Researcher: The target is the IkB-like protein of African swine fever virus.

Target sequence: MDTIGLFSVEAEHLFVEWVKKCIKKGDLTLFETLFNADPWIVNRCNKNKITVFMLICIYGRLDFLRFLFKQESYPGEIVNHYRRDKDGNSAWHYLAEKNNHLLLEEVLDYFGKNGIRVCFPNFNGVTPIMKAAMRGRTLSVLSLLKYGANPNRKDYLKGFTTWDWAVFTGHADLVKTLNKGYQKPLFMHFPLYKLDVFHRRFKKKPKIIITGCEDNVYEKLPEQNSNFLCVKKLNKYGK

Starting minibinder: HHLSEAERKAIVRADARQLGRAIRRRGRRQARFAGSGRDRRRQIRNVNDFADDMQAYMMEGLR

Computed backbone of the complex, before any changes:
Amino acid sequence: MDTIGLFSVEAEHLFVEWVKKCIKKGDLTLFETLFNADPWIVNRCNKNKITVFMLICIYGRLDFLRFLFKQESYPGEIVNHYRRDKDGNSAWHYLAEKNNHLLLEEVLDYFGKNGIRVCFPNFNGVTPIMKAAMRGRTLSVLSLLKYGANPNRKDYLKGFTTWDWAVFTGHADLVKTLNKGYQKPLFMHFPLYKLDVFHRRFKKKPKIIITGCEDNVYEKLPEQNSNFLCVKKLNKYGK
Amino acid sequence: HHLSEAERKAIVRADARQLGRAIRRRGRRQARFAGSGRDRRRQIRNVNDFADDMQAYMMEGLR
């Protein structure tokens, strides 16, 4: 074992706080040196359980992310993107709330190729797409929907969906975008997730099902309609 | 069976030195791929400054 892997928890926390300063500066050459000295650095965390990988996402260092991706033989070999901070937030929560949907999409493209789940609720039931909605990150909300995020989950705090958070935080442009995505023909007065449950029990499956993180299959829509992934062709249950 | 404050700080100080040595060693290995001797010396100098800053930061955090 390399000597770096033997240091105390207190030393690890202090080291990660120092690495945070280096990430804020954006010096890739220094980060490469750190990674070569300790390849598992990306999974080390501070006292709040925020990992170095999360910090790279928080500060939006795309060059650091691309460097890390080149070091892996397959997504997730080194980077554990499932790690959770003290509040249960993953890197996806931080990426979602950042005003940089292109960064979010690059990370989604990289990890999502292997069917990796990105819709983890934190310990308060808040999902990454809710975080994006709280901040009015309209393009990031659309990106998460494109990758199969379920906007209809309710948190444990207020029972709010993604739409509820967009309204509550006053993001009118996002609300308009979500309304267009949910406003489809005569089926919108019937909750789509209840249609899915009804069909599983009594009839053949619909051709298209609204998909989320856990148990849904993502059906590809025409490219010009990708922002409507939350609107599905379902039967007319409860019209 | 708690460690004293002095013992805890000594462990962190030893860990910081150990980490600094590992960083310097890996930086020297990385510098072998530099395009010139001038570039190699600059990379090693930068890595040493980097490790010194890291160790100093960790020592300040013990206070």

Modeller: Every structure and binding outcome here is computed, and none comes from measurement.

Researcher: What happens if the binder takes valine 12 to tyrosine and arginine 26 to asparagine?

Modeller: Val12 rests against the target's Glu10 and Ala11, and Arg26 against its Asn36 and Ala37. The variant is predicted to bind worse, so the start remains the reference. Both replacements keep those neighbours and Tyr12 adds target Leu14, but binder Asp15 loses a hydrogen bond to target Ser8. The bulky ring may disturb that region, though either substitution could be responsible.

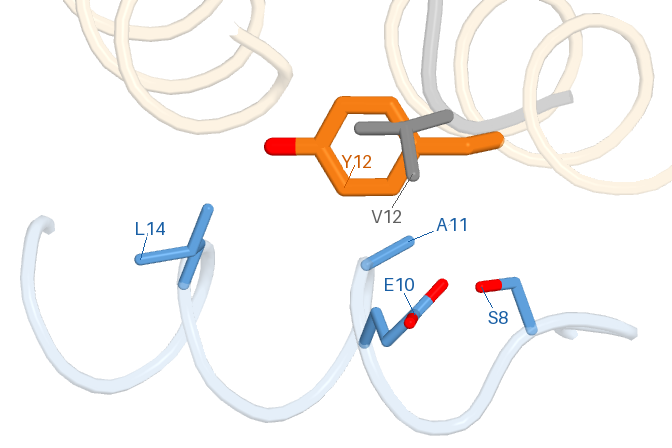
Valine 12 to tyrosine beside target Glu10, Ala11 and Leu14, with the old side chain gray, the new one orange and target residues blue. In every panel, a dashed line is a polar contact in that particular model; the text counts only contacts that most of the models share.

Researcher: What about aspartate 15 to histidine with aspartate 53 to asparagine?

Modeller: Asp15 hydrogen-bonds to the backbone and side chain of target Ser8, and Asp53 to target Trp18. The predicted loss is large, and the binder cannot be placed reliably. The carboxylates may matter as hydrogen-bond acceptors, but their contributions cannot be separated.

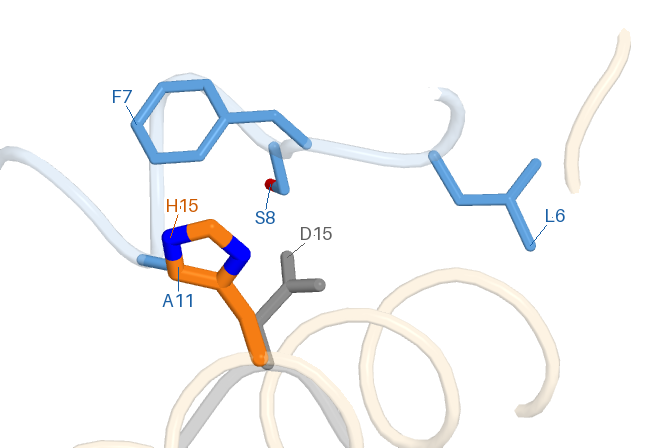
Aspartate 15 to histidine near target Phe7, Ser8 and Ala11.

Researcher: And arginine 26 to glutamine alone?

Modeller: Arg26 lies against target Asn36 and Ala37. With glutamine, the modelled interaction gets much stronger, and this variant becomes the reference. Gln26 keeps both neighbours, and it and binder Gln30 now nestle against target Thr33. A shorter, neutral side chain probably fits this spot better, although asparagine brings no net benefit alongside Tyr12.

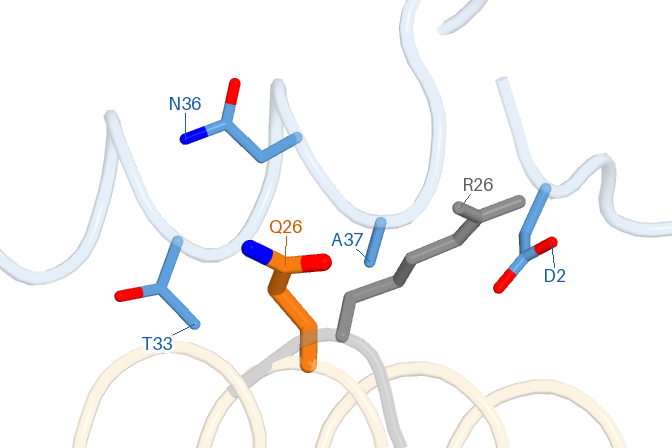
Arginine 26 to glutamine beside target Thr33, Asn36 and Ala37.

Researcher: How does isoleucine 23 to tyrosine compare?

Modeller: Ile23 touches target Leu34. The substitution is predicted to impair binding. Tyrosine also reaches target Ile4, Phe15 and Ala37, but binder Val47 and Phe50 lose target Thr33 and Leu34, respectively. The ring seems to gain its contacts at the expense of the binder's second helix.

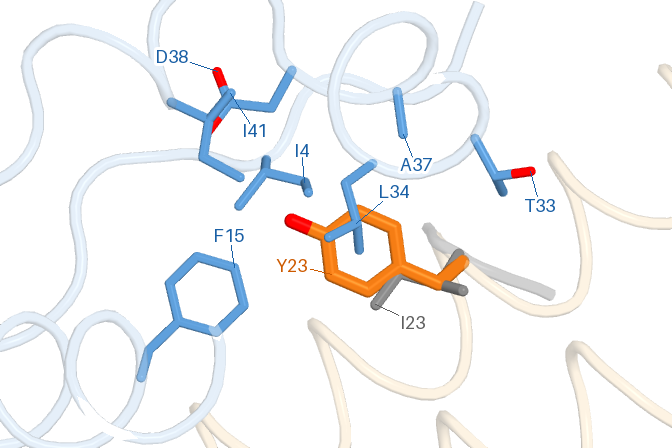
Isoleucine 23 to tyrosine among target Ile4, Phe15, Leu34 and Ala37.

Researcher: Suppose we pair alanine 22 to valine with arginine 25 to tyrosine?

Modeller: Ala22 meets target Ile4, while Arg25 has no lasting partner. This pair ranks lower. Val22 adds target Thr3 and Ala37, and Tyr25 finds target Asp2. However, binder Gln26 and Val47 leave target Thr33, and binder Asp53 loses its hydrogen bond to target Trp18. The added bulk may shift how the helices sit.

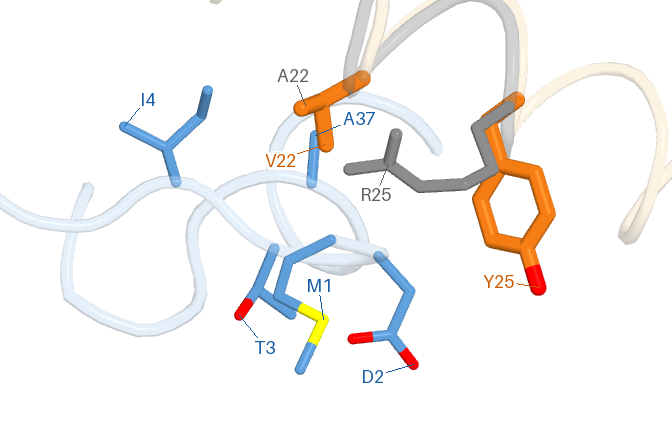
Alanine 22 to valine and arginine 25 to tyrosine near target Asp2, Thr3, Ile4 and Ala37.

Researcher: What of glutamine 18 to threonine plus glutamine 30 to histidine?

Modeller: Gln18 touches target Ile4, and Gln30 hydrogen-bonds to target Thr33. The result is a predicted loss. Neither replacement stays in contact with the target, and binder Gln26 and Val47 also lose target Thr33. Glutamine's flexible reach may be what is missing at either position.

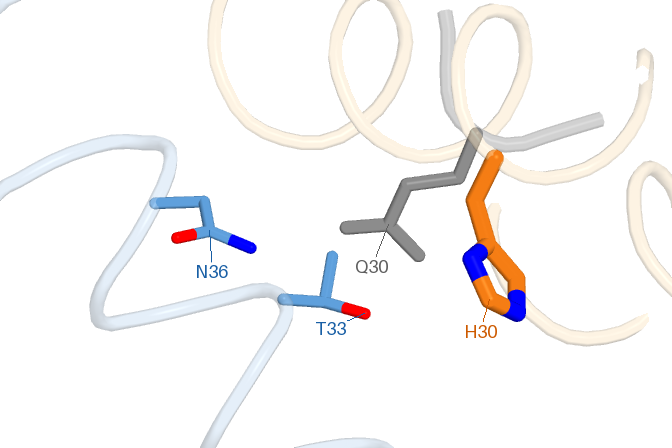
Glutamine 30 to histidine near target Thr33 and Asn36.

Researcher: How does leucine 19 to phenylalanine fare?

Modeller: Leu19 sits against target Ile4 and Phe15. Predicted binding is about the same, so leucine stays. The ring keeps those partners and adds target Phe7 and Asp38. This largely nonpolar patch apparently accepts either hydrophobic side chain without rewarding the extra contact.

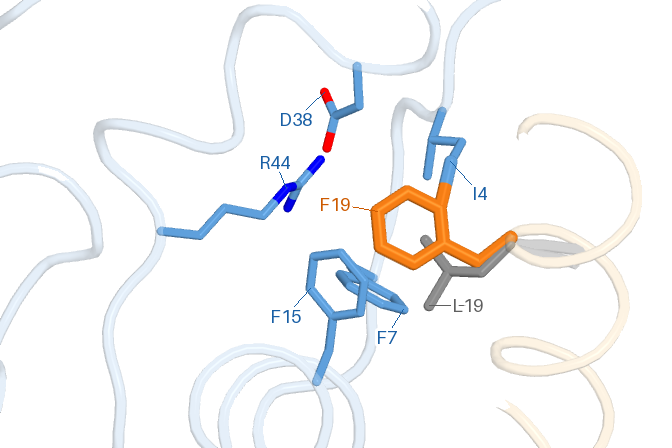
Leucine 19 to phenylalanine among target Ile4, Phe7, Phe15 and Asp38.

Researcher: And aspartate 53 to tryptophan together with tyrosine 57 to glutamine?

Modeller: Asp53 hydrogen-bonds to target Trp18, and Tyr57 lies across target Glu17, Trp18 and Lys21. This variant is predicted to bind far worse, with no dependable arrangement of the complex. Losing the acceptor, adding a bulky indole or removing the tyrosine ring could each contribute.

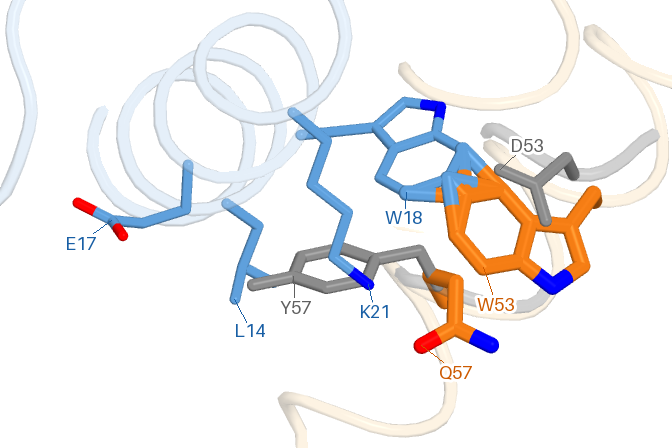
Aspartate 53 to tryptophan and tyrosine 57 to glutamine near target Glu17, Trp18 and Lys21.

Researcher: What does tyrosine 57 to phenylalanine do?

Modeller: Tyr57 covers that same target patch of Glu17, Trp18 and Lys21. Removing its hydroxyl gives a predicted gain, and Phe57 joins Gln26 in the reference. The partners are unchanged, so contacts do not explain it. Perhaps the hydroxyl gives up water without finding a hydrogen bond in return.

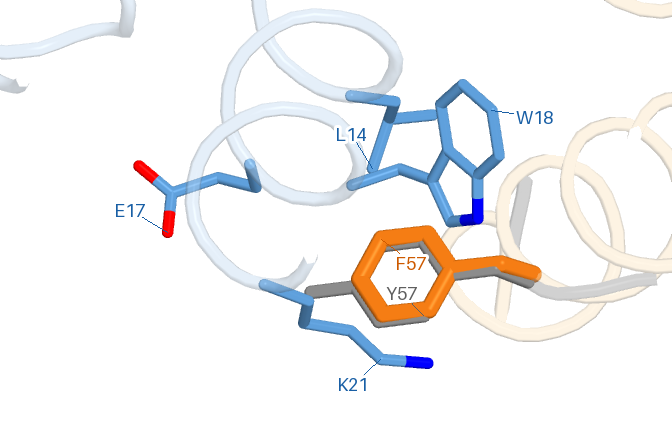
Tyrosine 57 to phenylalanine beside target Glu17, Trp18 and Lys21.

Researcher: How about methionine 54 to leucine and methionine 58 to serine?

Modeller: Met54 presses against target Phe15 and Trp18, and Met58 against target Ala11, Leu14 and Phe15. The modelled interaction gets much weaker, leaving the binder's position uncertain. Flexible methionines probably mould to this hydrophobic face, whereas leucine is branched and serine is small and polar. Neither substitution can be blamed individually.

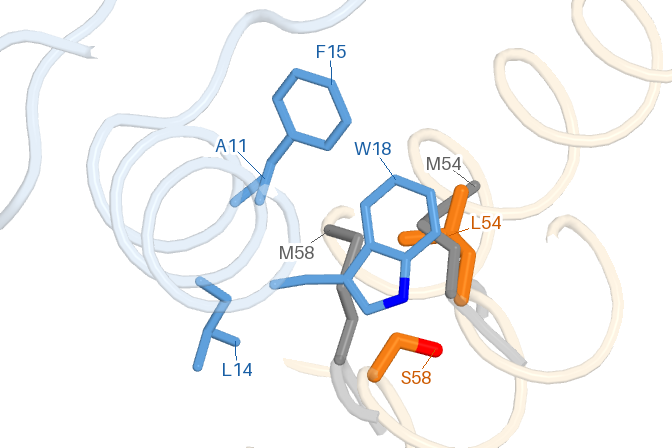
Methionine 54 to leucine and methionine 58 to serine near target Ala11, Leu14, Phe15 and Trp18.

Researcher: What follows from aspartate 15 to glutamate with glutamine 30 to glutamate?

Modeller: In the reference, Asp15 hydrogen-bonds to the target backbone at Phe7 and Ser8, and Gln30 to target Thr33. The variant ranks about level and is not kept. Glu15 bonds to target Ser8, and Glu30 to target Thr33 and Asn36. Both remain acceptors, which may explain the tolerance.

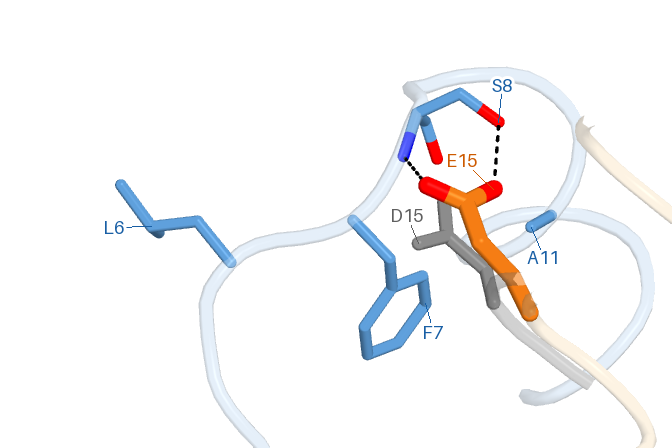
Aspartate 15 to glutamate beside target Phe7, Ser8 and Ala11.

Researcher: And glutamine 18 to arginine?

Modeller: Gln18 touches target Ile4 and can hydrogen-bond to the backbone of target Gly5. Predicted binding hardly moves, so the reference stands. Arginine bonds to the target backbone at Ile4 and Leu6 instead, apparently an even exchange.

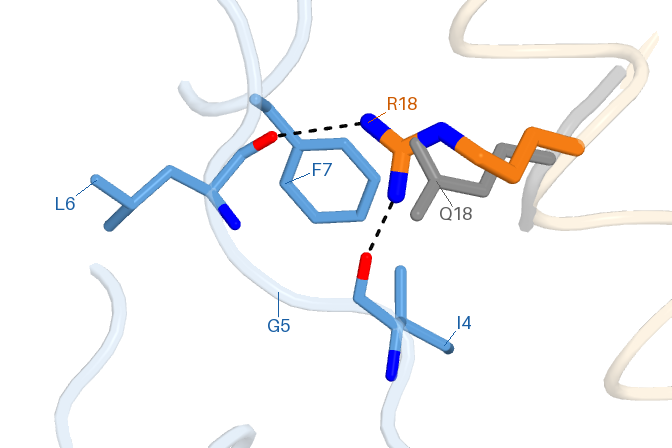
Glutamine 18 to arginine along target Ile4, Gly5, Leu6 and Phe7.

Researcher: What if glutamine 18 to arginine comes with phenylalanine 50 to alanine?

Modeller: Gln18 meets that same target loop, while Phe50 contacts target Trp18, Cys22, Leu30 and Leu34. The pair is predicted to improve binding, and both enter the reference. Arg18 bonds to the backbone of target Leu6 and touches Phe7, while Ala50 retains only target Trp18 and Leu30. Since arginine alone makes little difference, alanine probably drives the gain, at least in this pairing. Removing the ring may let the helix settle more comfortably.

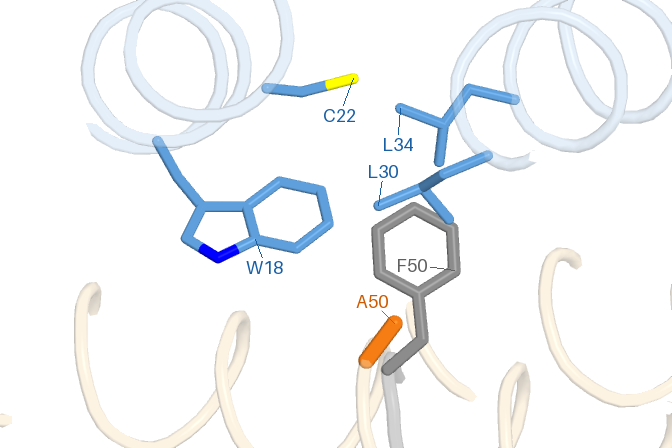
Phenylalanine 50 to alanine near target Trp18, Cys22, Leu30 and Leu34.

Researcher: How do glutamine 30 to glutamate and valine 47 to isoleucine fare?

Modeller: Gln30 now hydrogen-bonds to target Thr33 and Asn36, and Val47 touches that threonine. There is a slight predicted gain, and both are carried forward. Their partners stay the same. Elsewhere, binder Ile11 gains target Phe7 and Ser8, while some hydrogen bonds to that loop disappear. These contacts offer no clear explanation, and neither substitution can take sole credit.

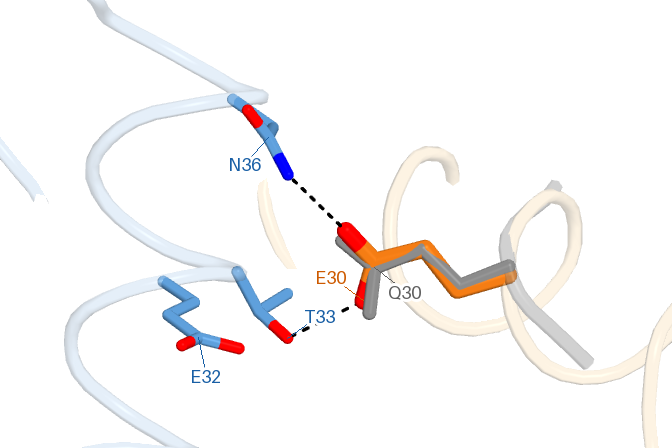
Glutamine 30 to glutamate near target Glu32, Thr33 and Asn36.

Researcher: What about phenylalanine 57 to glutamate?

Modeller: Phe57 rests on target Glu17, Trp18 and Lys21. The modelled interaction is essentially unchanged, so phenylalanine stays. Glutamate loses target Glu17, keeps Trp18 and forms a salt bridge with Lys21. That charge pairing may compensate for the missing ring.

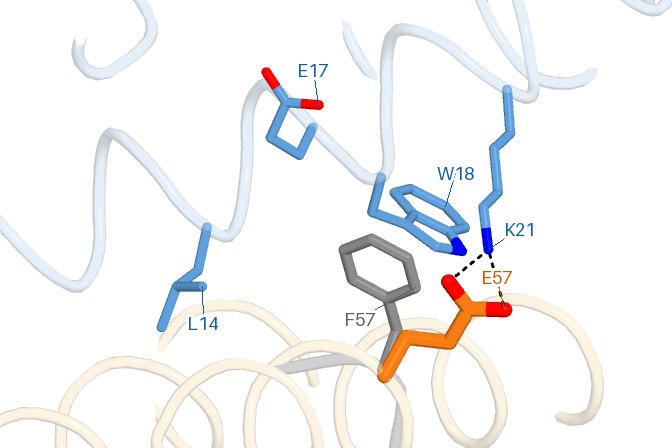
Phenylalanine 57 to glutamate beside target Glu17, Trp18 and Lys21.

Researcher: Which design ranks highest overall?

Modeller: The one carrying Arg18, Gln26, Glu30, Ile47, Ala50 and Phe57. It is predicted to bind far better than the start, with a confidently modelled interface.

Its sequence: HHLSEAERKAIVRADARRLGRAIRRQGRREARFAGSGRDRRRQIRNINDAADDMQAFMMEGLR

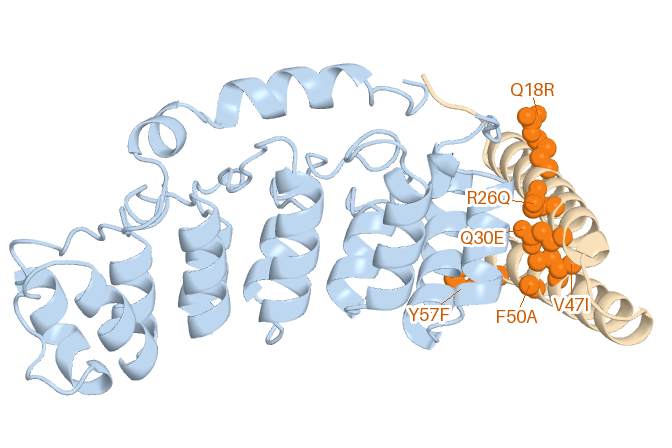
The whole final complex, with the target pale blue, the binder pale orange and side chains that differ from the start as orange spheres.

Researcher: What does this target want from a binder?

Modeller: The predictions favor hydrophobic cover for the target's Ile4, Leu14, Phe15, Trp18 and Leu34, supplied by binder Leu19, Ile23, Met54 and Met58. Position 19 also accepts phenylalanine. At 57, phenylalanine is preferred to tyrosine, though glutamate paired with target Lys21 does about as well.

Around that core, they favor hydrogen-bond acceptors: a carboxylate at binder position 15 for the target's Ser8 loop, aspartate at 53 for its Trp18, and glutamine or glutamate at 30 for its Thr33 and Asn36. The clearest single preference is glutamine over arginine at 26.

More contact is not reliably better. The predictions favor alanine over phenylalanine at binder position 50 and disfavor tyrosine at 23. With less certainty about individual positions, they also argue against enlarging 22 while making 25 aromatic, shortening 18 and 30 together, or giving up both methionines at 54 and 58 or both carboxylates at 15 and 53.